The starting design is a helical minibinder of 85 residues, modelled against a Bacteroidota protein annotated as containing a type I restriction enzyme R protein N-terminal domain.

Starting design: MTVREALKLIMSIIQDPDGVNPSAILKEVEEYVDNNDIEEGGSMAMRWMLQIAAKHPKLSEKDRKQAEKIIKKVKKKLRERRRRQ

Target: MFSPTPLNLPPFKARISKKNNAIYIFDELRKKELVLTPEEWVRQHWINYLSMIKNYPKALMNIEGGLRLNSLQRRSDLLIYNSKGHKIVLAEFKAPHVKITQKVFEQIANYNSVHRIPYLLVSNGINHYYCKVDFDRESYEFIEEIPAYEEIG

The two are predicted to dock like this:
């Protein structure tokens, strides 16, 4: 059963089904039903928000794509490309009751020291942390929201 | 103190500034930065997390300015490390 905690994200009409004692959610990226977990609930809300509200094309979104540092972020990671094939957004998601800890920031930062993705997102569906990385100026800018695809794609 | 322990202290401010003493924590983090080399990944994580802390609505202006000061120190130390290679 999904957690009762409301997310700090716009609601969407998820395709939910119930089989036996499990609840499933349809994943539009992978075109299949997944067991609905609290973390999957967060991820699917972000996919919907990014695609429907921020205009990121779903075809450019990849779950588990390219994030192999220490082999621990397989299903938690969303990687978004632009139409030129550049990686522009890296996201890490946690279940809503999981507190975001320094470990997530350390892991993403270590990955990004090599892969140099310009926009970073960490979220448990309640708290969202964004960063714009300007590698030419060696600066990290706090941003209050992920930009729309038209601004950075 | 390790970089991971310093990051954990910063995270405690992010999670609940009212439940900790941010001034004391930031003093400890600044001392760590002053006395240690910080690798690129640690520098990035620390600067990002300090920016998050600095923007927390419950953080005092004094502590926000201190966090911003530390961010500048971490950036400077990374630049100095790169010159020494």
């Amino acid at each position: 059963m999904f957690s009762p905690t409301p997310l700090n994200l716009p609601p969407f009409k998820a395709r939910i089904s119930k089989k036996n004692n499990a609840i499933y959610i349809f994943d539009e990226l992978r075109k299949k039903e997944l067991v609905l977990t609290p973390e999957e609930w967060v991820r699917q809300h972000w996919i919907n928000y990014l695609s429907m509200i921020k205009n990121y094309p779903k075809a450019l979104m990849n779950i588990e794509g390219g994030l192999r540092l220490n082999s621990l972020q397989r299903r938690s990671d969303l990687l978004i490309y632009n139409s030129k094939g550049h990686k522009i957004v890296l996201a890490e998601f946690k279940a809503p009751h999981v507190k975001i800890t320094q470990k997530v920031f350390e892991q993403i930062a270590n990955y990004n020291s090599v892969h140099r993705i310009p926009y970073l997102l960490v979220s448990n569906g309640i708290n969202h942390y964004y960063c714009k990385v300007d590698f030419d100026r060696e600066s990290y800018e706090f941003i209050e929201e992920i930009p729309a695809y038209e601004e950075i794609g | 103190m390790t970089v991971r322990e310093a990051l954990k202290l910063i995270m405690s401010i992010i999670q609940d500034p009212d439940g900790v003493n941010p001034s004391a924590i930031l003093k400890e983090v600044e001392e760590y930065v002053d006395n240690n080399d910080i690798e690129e990944g640690g520098s990035m994580a620390m600067r990002w997390m300090l920016q998050i802390a600095a923007k927390h609505p419950k953080l005092s202006e004094k502590d926000r300015k201190q966090a911003e000061k530390i961010i500048k120190k971490v950036k400077k130390k990374l630049r100095e490390r790169r010159r020494r290679q």

Binder helix 3 forms the middle of the interface. Its W48 lies among target F105, I108, L120, V122, Y129, Y130 and C131 and hydrogen-bonds to the Y130 backbone, with binder M44, M49 and I52 adding hydrophobic contacts. Helix 1 lays L7 and M11 along the target between I100 and E106, while helix 4 brings K75, R79 and R82 to target E138. Every residue numbered above 85 here belongs to the target.

All structures and binding outcomes are computer predictions, not measurements. Each step makes its substitutions in the best design so far.

The first step is M11S/R47W, and predicted affinity stands far below that of the starting design. Binder M11 had rested against target I100, T101, Q102 and F105, while R47 hydrogen-bonded to the E138 backbone and lay against Y140. The variant cannot be placed reliably, so its contacts are unknown. Serine would give up hydrophobic surface and tryptophan would add rigid bulk, and either could be responsible. The pair is dropped.

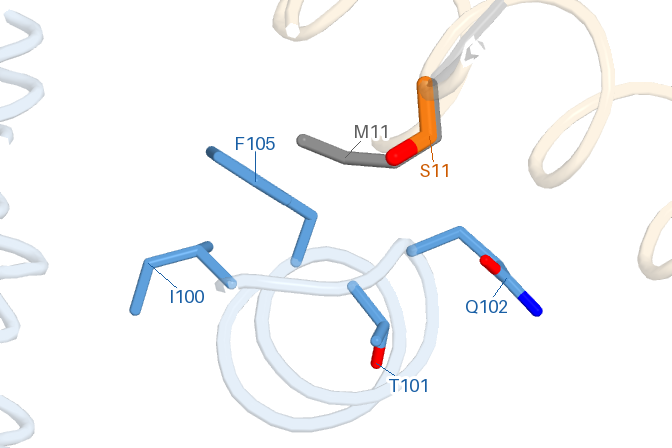
M11S laid onto the earlier design's pose, with the old side chain gray, the new one orange and target I100, T101, Q102 and F105 blue. In every panel, a dashed line is a polar contact in that particular model; some don't hold up in repeat predictions, and the text doesn't count them.

M11I/K55R appears, in the prediction, to impair binding severely. Again there is no trustworthy structure to read. Isoleucine is hydrophobic, but it branches near the backbone and may not fit where flexible methionine does. Although both steps so far replace M11, this one also alters K55, which touched target F142, so the cause stays uncertain. The starting design remains the best.

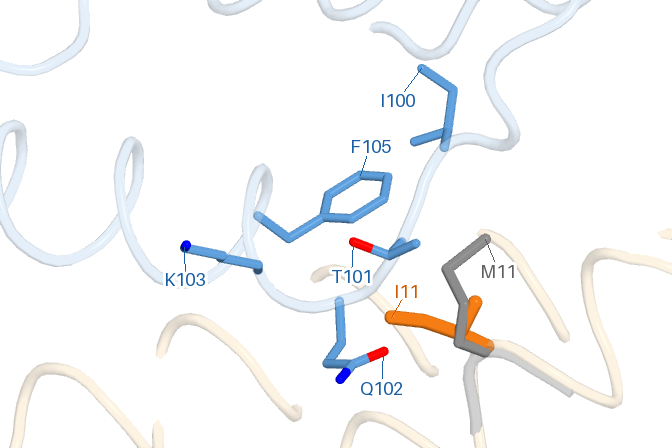
M11I laid onto the earlier design's pose, near target I100, T101, Q102 and F105.

With the starting design as the baseline, K55F raises predicted affinity. Both lysine and phenylalanine touch target F142, but an aromatic ring is plausibly a better partner for another ring than a flexible, charged chain is. The gain comes even though binder W48 loses contact with Y129 and Q51 loses its hydrogen bond to the F142 backbone. K55F is carried forward.

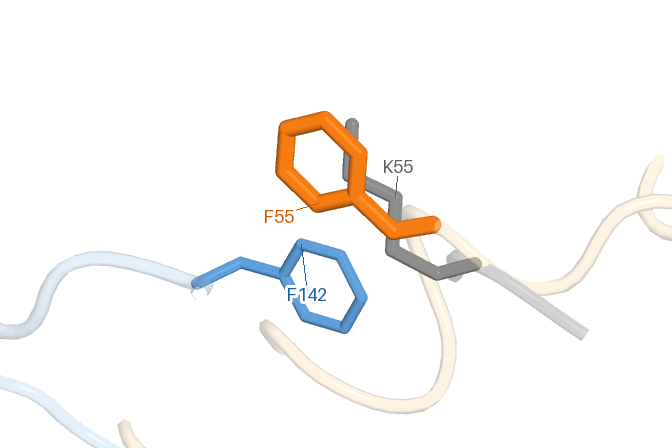
K55F beside target F142.

L78A is predicted to be beneficial for binding, relative to the best design so far. Neither leucine nor alanine at this helix 4 position holds a lasting contact with the target at this stage, so the contacts do not explain the gain. The substitution is kept.

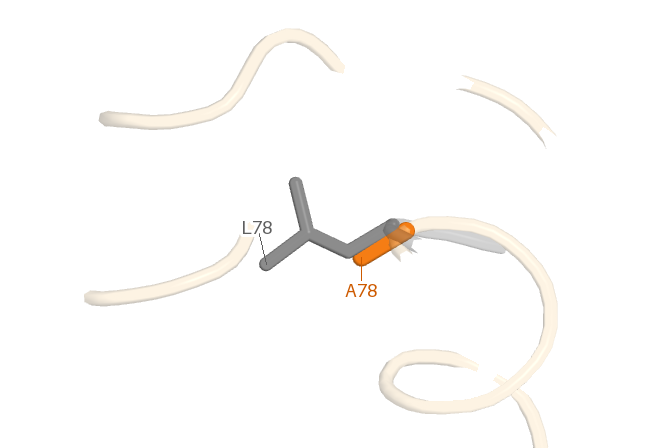
L78A, with no target residue close enough to be drawn.

Computed affinity after Q15D/M44F stands below that of the best design so far. Binder position 15 trades a hydrogen bond to the target I100 backbone for a salt bridge with K99. At position 44, methionine touched N112, S113 and Y140, whereas phenylalanine keeps Y140 and turns toward A109, L120, C131 and V133. These new contacts look chemically reasonable, but they may not repay the ones lost. Neither substitution is kept.

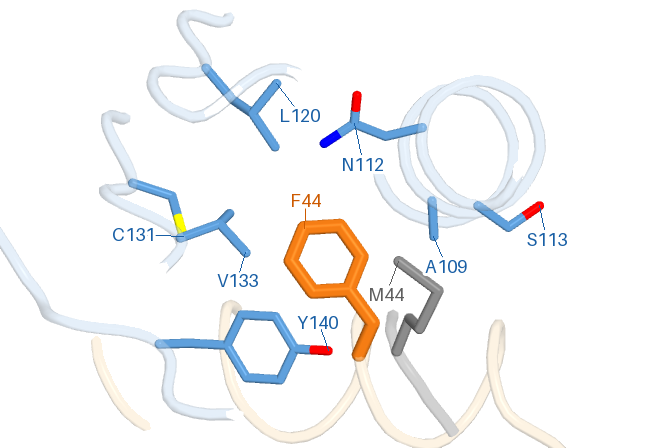
M44F among target A109, N112, S113, L120, C131, V133 and Y140.

V3L/R4S appears to improve modelled binding. Near the start of helix 1, R4 had formed a salt bridge with target E106, and serine instead hydrogen-bonds to Q102 and E106. Exposed salt bridges are often worth little, and a short side chain gives up less freedom on binding. Position 3 has no persistent target contact before or after, although leucine could help by favoring the helix. The two go forward together and share the credit.

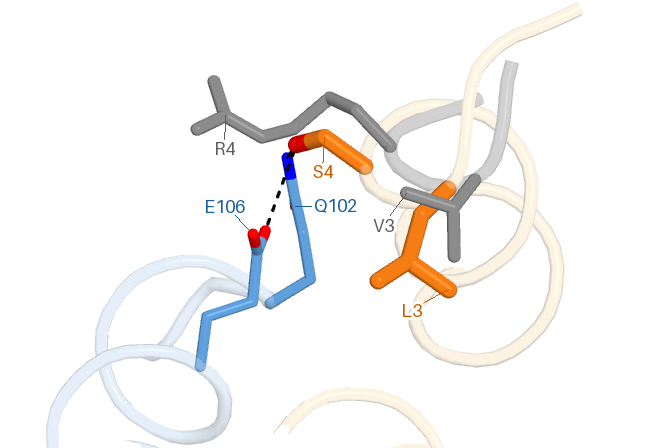
R4S and V3L, with target Q102 and E106.

Against the best design so far, A45L lowers predicted affinity. Alanine on helix 3 sat against target F105, and leucine also reaches E106 and A109. Its binder neighbors shift, however: M44 leaves N112, R47 no longer rests on Y140, and E40 moves from S113 toward the like-charged E138. The larger side chain seems to disturb the surrounding fit, so alanine stays.

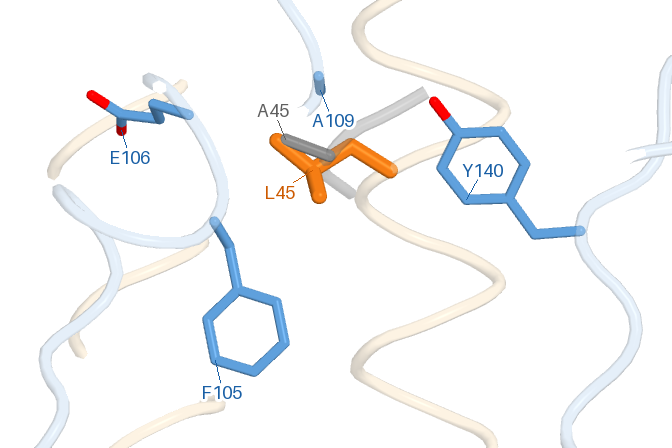
A45L near target F105, E106, A109 and Y140.

F55M/R79D is expected to be detrimental to binding. Methionine still touches target F142, though without an aromatic ring. On helix 4, aspartate removes the salt bridge between R79 and target E138, and binder K75 loses its hydrogen bond to the R137 backbone. Reversing a charge near an acidic residue is a plausible cause, but its effect cannot be separated from that of F55M. Both are discarded.

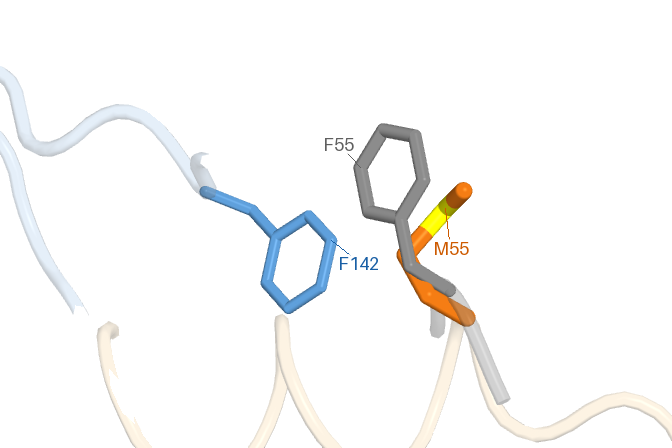
F55M beside target F142.

Predicted affinity after A45R/I52F falls far below that of the best design so far. Binder A45 and I52 both touched target F105, with I52 also meeting Y129. No dependable pose emerges for the variant. Enlarging both residues may crowd helix 3 off this surface, which would agree with A45L, though the part played by I52F is unknown. The pair is set aside.

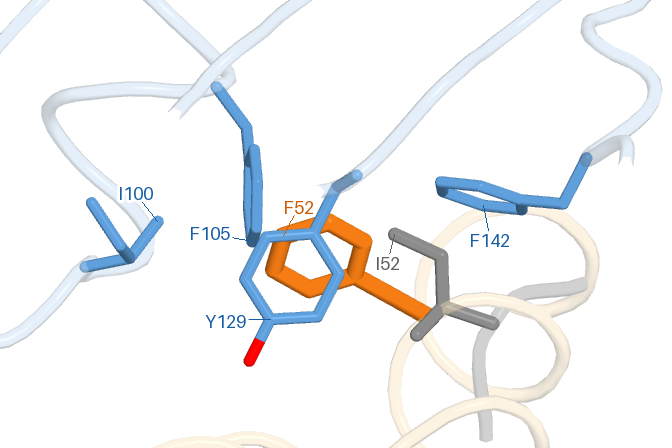
I52F with target I100, F105, Y129 and F142.

E39S/F55H appears to strengthen binding in the model. Histidine keeps a flat ring against target F142, as phenylalanine did. Binder position 39 lies in a loop and has no stable target contact as either residue. Removing its negative charge might ease the approach to target acids such as E138, but the contacts show no clear reason for the gain. Both substitutions are carried forward.

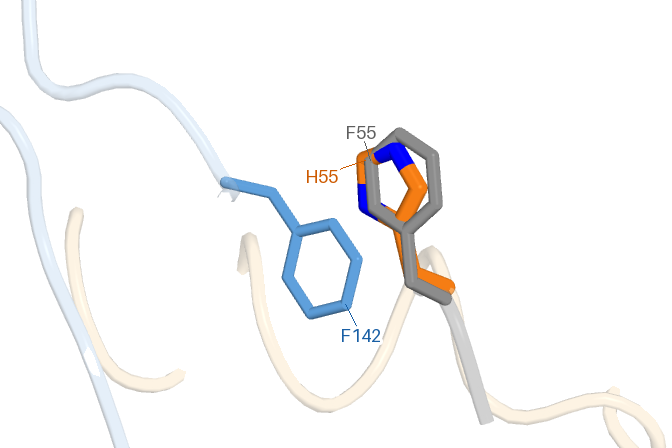
F55H beside target F142.

With that design as the baseline, R47A leaves predicted affinity about where it was. Arginine had hydrogen-bonded to target Y140 and the E138 backbone, whereas alanine simply rests against Y140. Elsewhere, binder M44 gains F135, while S4 and K75 lose hydrogen bonds to Q102 and the R137 backbone, respectively. The arginine's bonds seem either dispensable or offset by the new fit. R47A is not adopted at this step.

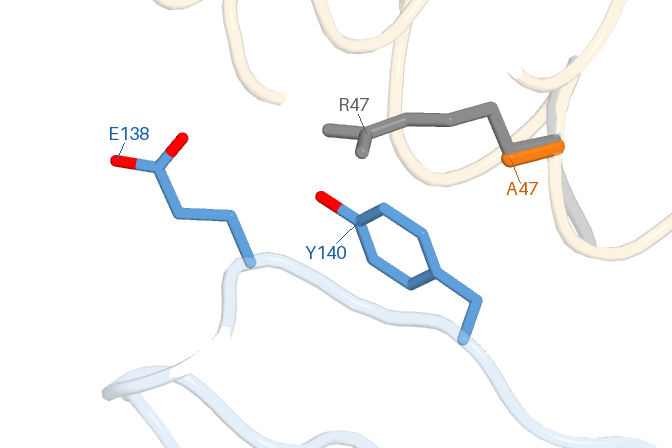
R47A with target E138 and Y140.

K8I/K75R is predicted to be highly detrimental to binding. Isoleucine touches target Q102 as lysine did, but nearby binder S4 loses its hydrogen bond there. R75 still meets target E138, yet lacks the bonds K75 made to the R137 and E138 backbones. Some of these bonds also vanished in the previous step at no evident cost, so the contacts explain little of so large a drop. Both lysines stay.

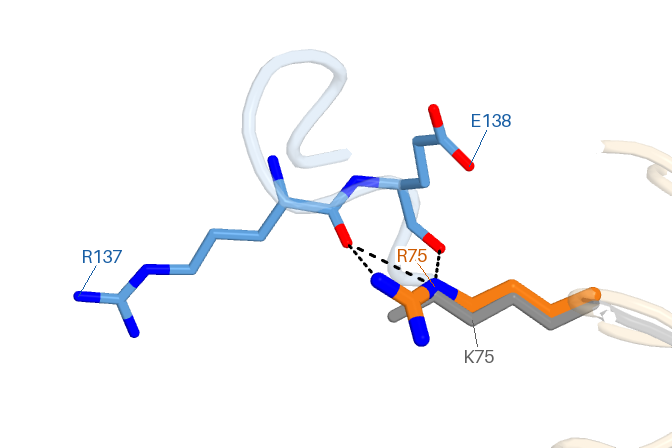
K75R with target R137 and E138.

Computed affinity after R47A/Q51G stands above that of the best design so far. A47 again rests against target Y140, while glycine gives up Q51's hydrogen bond to the Y140 backbone and only grazes F142. Binder E40 gains a salt bridge with target R116, and both E40 and M44 reach F135; S4 and K75 lose the same bonds as with R47A alone. Since that single substitution was neutral, Q51G makes the difference, at least alongside A47. Trimming both side chains may let helix 3 settle more favorably. The pair is kept.

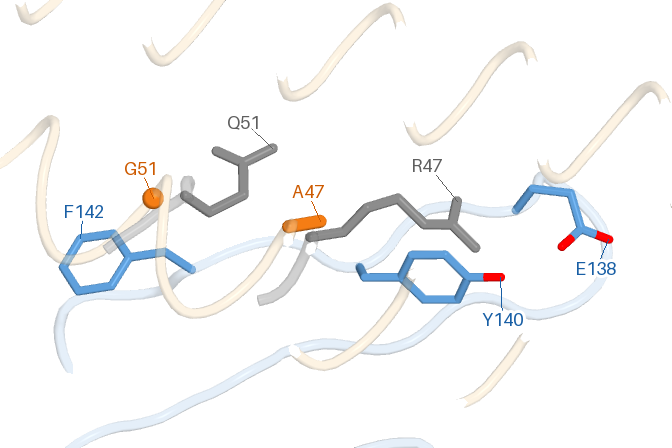
R47A and Q51G with target E138, Y140 and F142.

L7F appears to have essentially no effect on predicted binding. Phenylalanine lies against target Q102 and E106 just as leucine did, and these polar partners may offer a ring nothing extra. Binder M44 picks up I108 and L120, and K75 picks up Y140, without a net benefit. Leucine is retained.

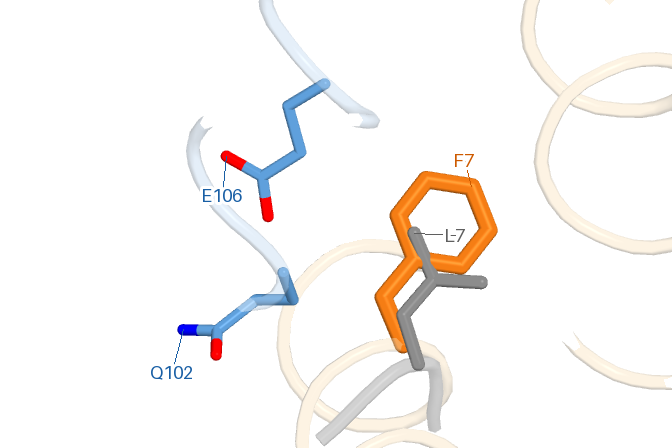
L7F beside target Q102 and E106.

Compared with the best design so far, R79Y keeps computed affinity at baseline. By now R79 touches target E138 without its earlier salt bridge, so there may be little to lose. Tyrosine only brushes E138, while binder R82 gains a hydrogen bond to the D136 backbone. The substitution is not taken up.

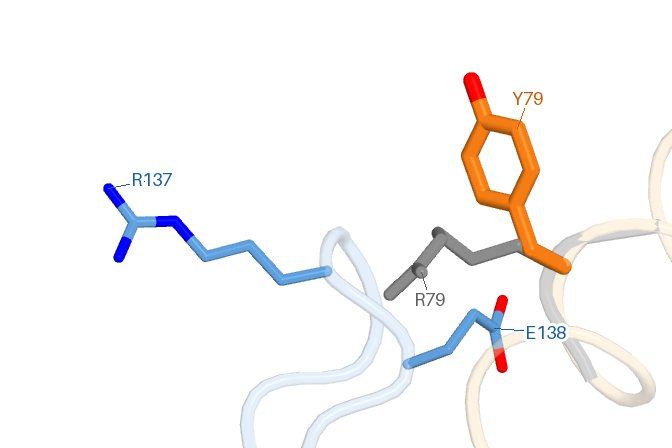
R79Y near target R137 and E138.

G41A/A45K is expected to be strongly detrimental to binding. Binder G41 lightly touched target A109, N110 and S113, and alanine there holds no regular contact. Lysine at 45 leaves F105 for E106 and A109. Meanwhile E40 loses F135 and its salt bridge with R116, and M44 loses N112. Added bulk probably displaces this end of helix 3, though either substitution could contribute. Both are dropped.

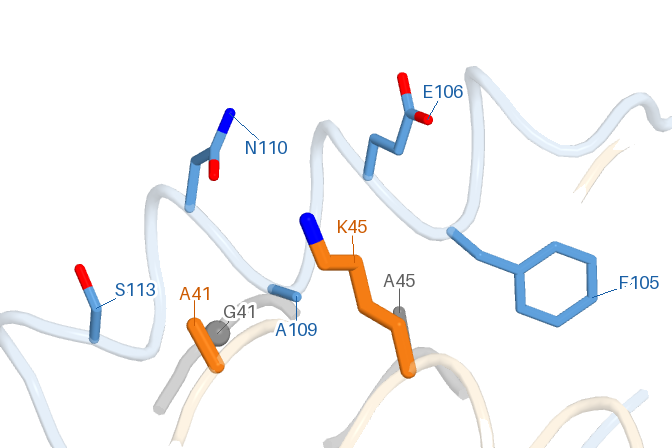
A45K and G41A with target F105, E106, A109, N110 and S113.

Predicted affinity after K75Y stands about level with that of the best design so far. Lysine had only skimmed target E138 and S139, whereas tyrosine lies against S139 and Y140 and hydrogen-bonds to the Y140 backbone. Binder R82 also gains a bond to the D136 backbone. The contacts do not show why this brings no gain, and K75 stays.

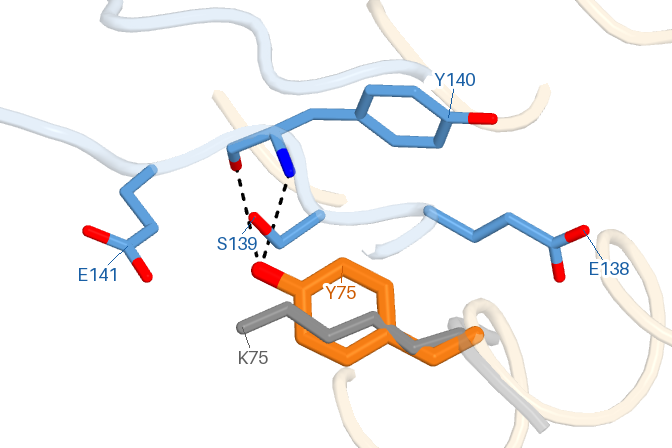
K75Y with target E138, S139, Y140 and E141.

The best design overall is the one reached with R47A/Q51G. It carries V3L/R4S/E39S/R47A/Q51G/K55H/L78A relative to the start, is predicted to bind far better, and has a confidently modelled interface.

Final design: MTLSEALKLIMSIIQDPDGVNPSAILKEVEEYVDNNDISEGGSMAMAWMLGIAAHHPKLSEKDRKQAEKIIKKVKKKARERRRRQ

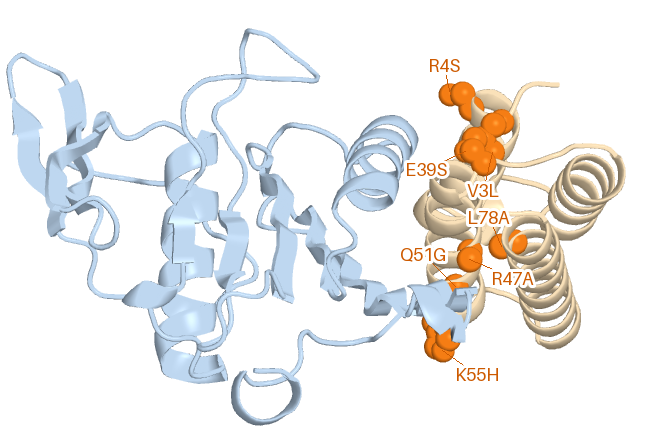
The whole final complex, with the target pale blue, the binder pale orange and the side chains that differ from the start as orange spheres.

For this target, the predictions favor a hydrophobic helix face laid across F105 and the neighboring strands. Binder W48 sits at its center, bonded to the target Y130 backbone and flanked by M44, M49 and I52, with L7, M11 and I14 extending the surface from helix 1. The case for W48, M49 and I14 rests on contacts alone, since none was varied. M11, M44 and I52 were replaced only in paired substitutions, all of which lowered predicted affinity.

Around that core, the predictions favor small side chains: alanine at 45, and alanine at 47 together with glycine at 51. Position 55 does well with a ring against target F142, whether phenylalanine or histidine alongside S39. Serine at 4, introduced with L3, supplies a hydrogen bond to target E106, and alanine is preferred to leucine at 78. At the edge, binder E40 pairs with target R116 and binder R82 with D136 and E138, while positions 7, 75 and 79 accept aromatic residues without benefit.

The predictions argue most consistently against bulk at binder position 45, where every variant with a larger residue fared worse. More tentatively, they argue against serine or isoleucine at 11, an acid at 79 near target E138, and the K8I/K75R combination. Extra contacts alone do not reliably raise predicted affinity, and the favored side chains seem to be those that leave helix 3 room to sit against the target.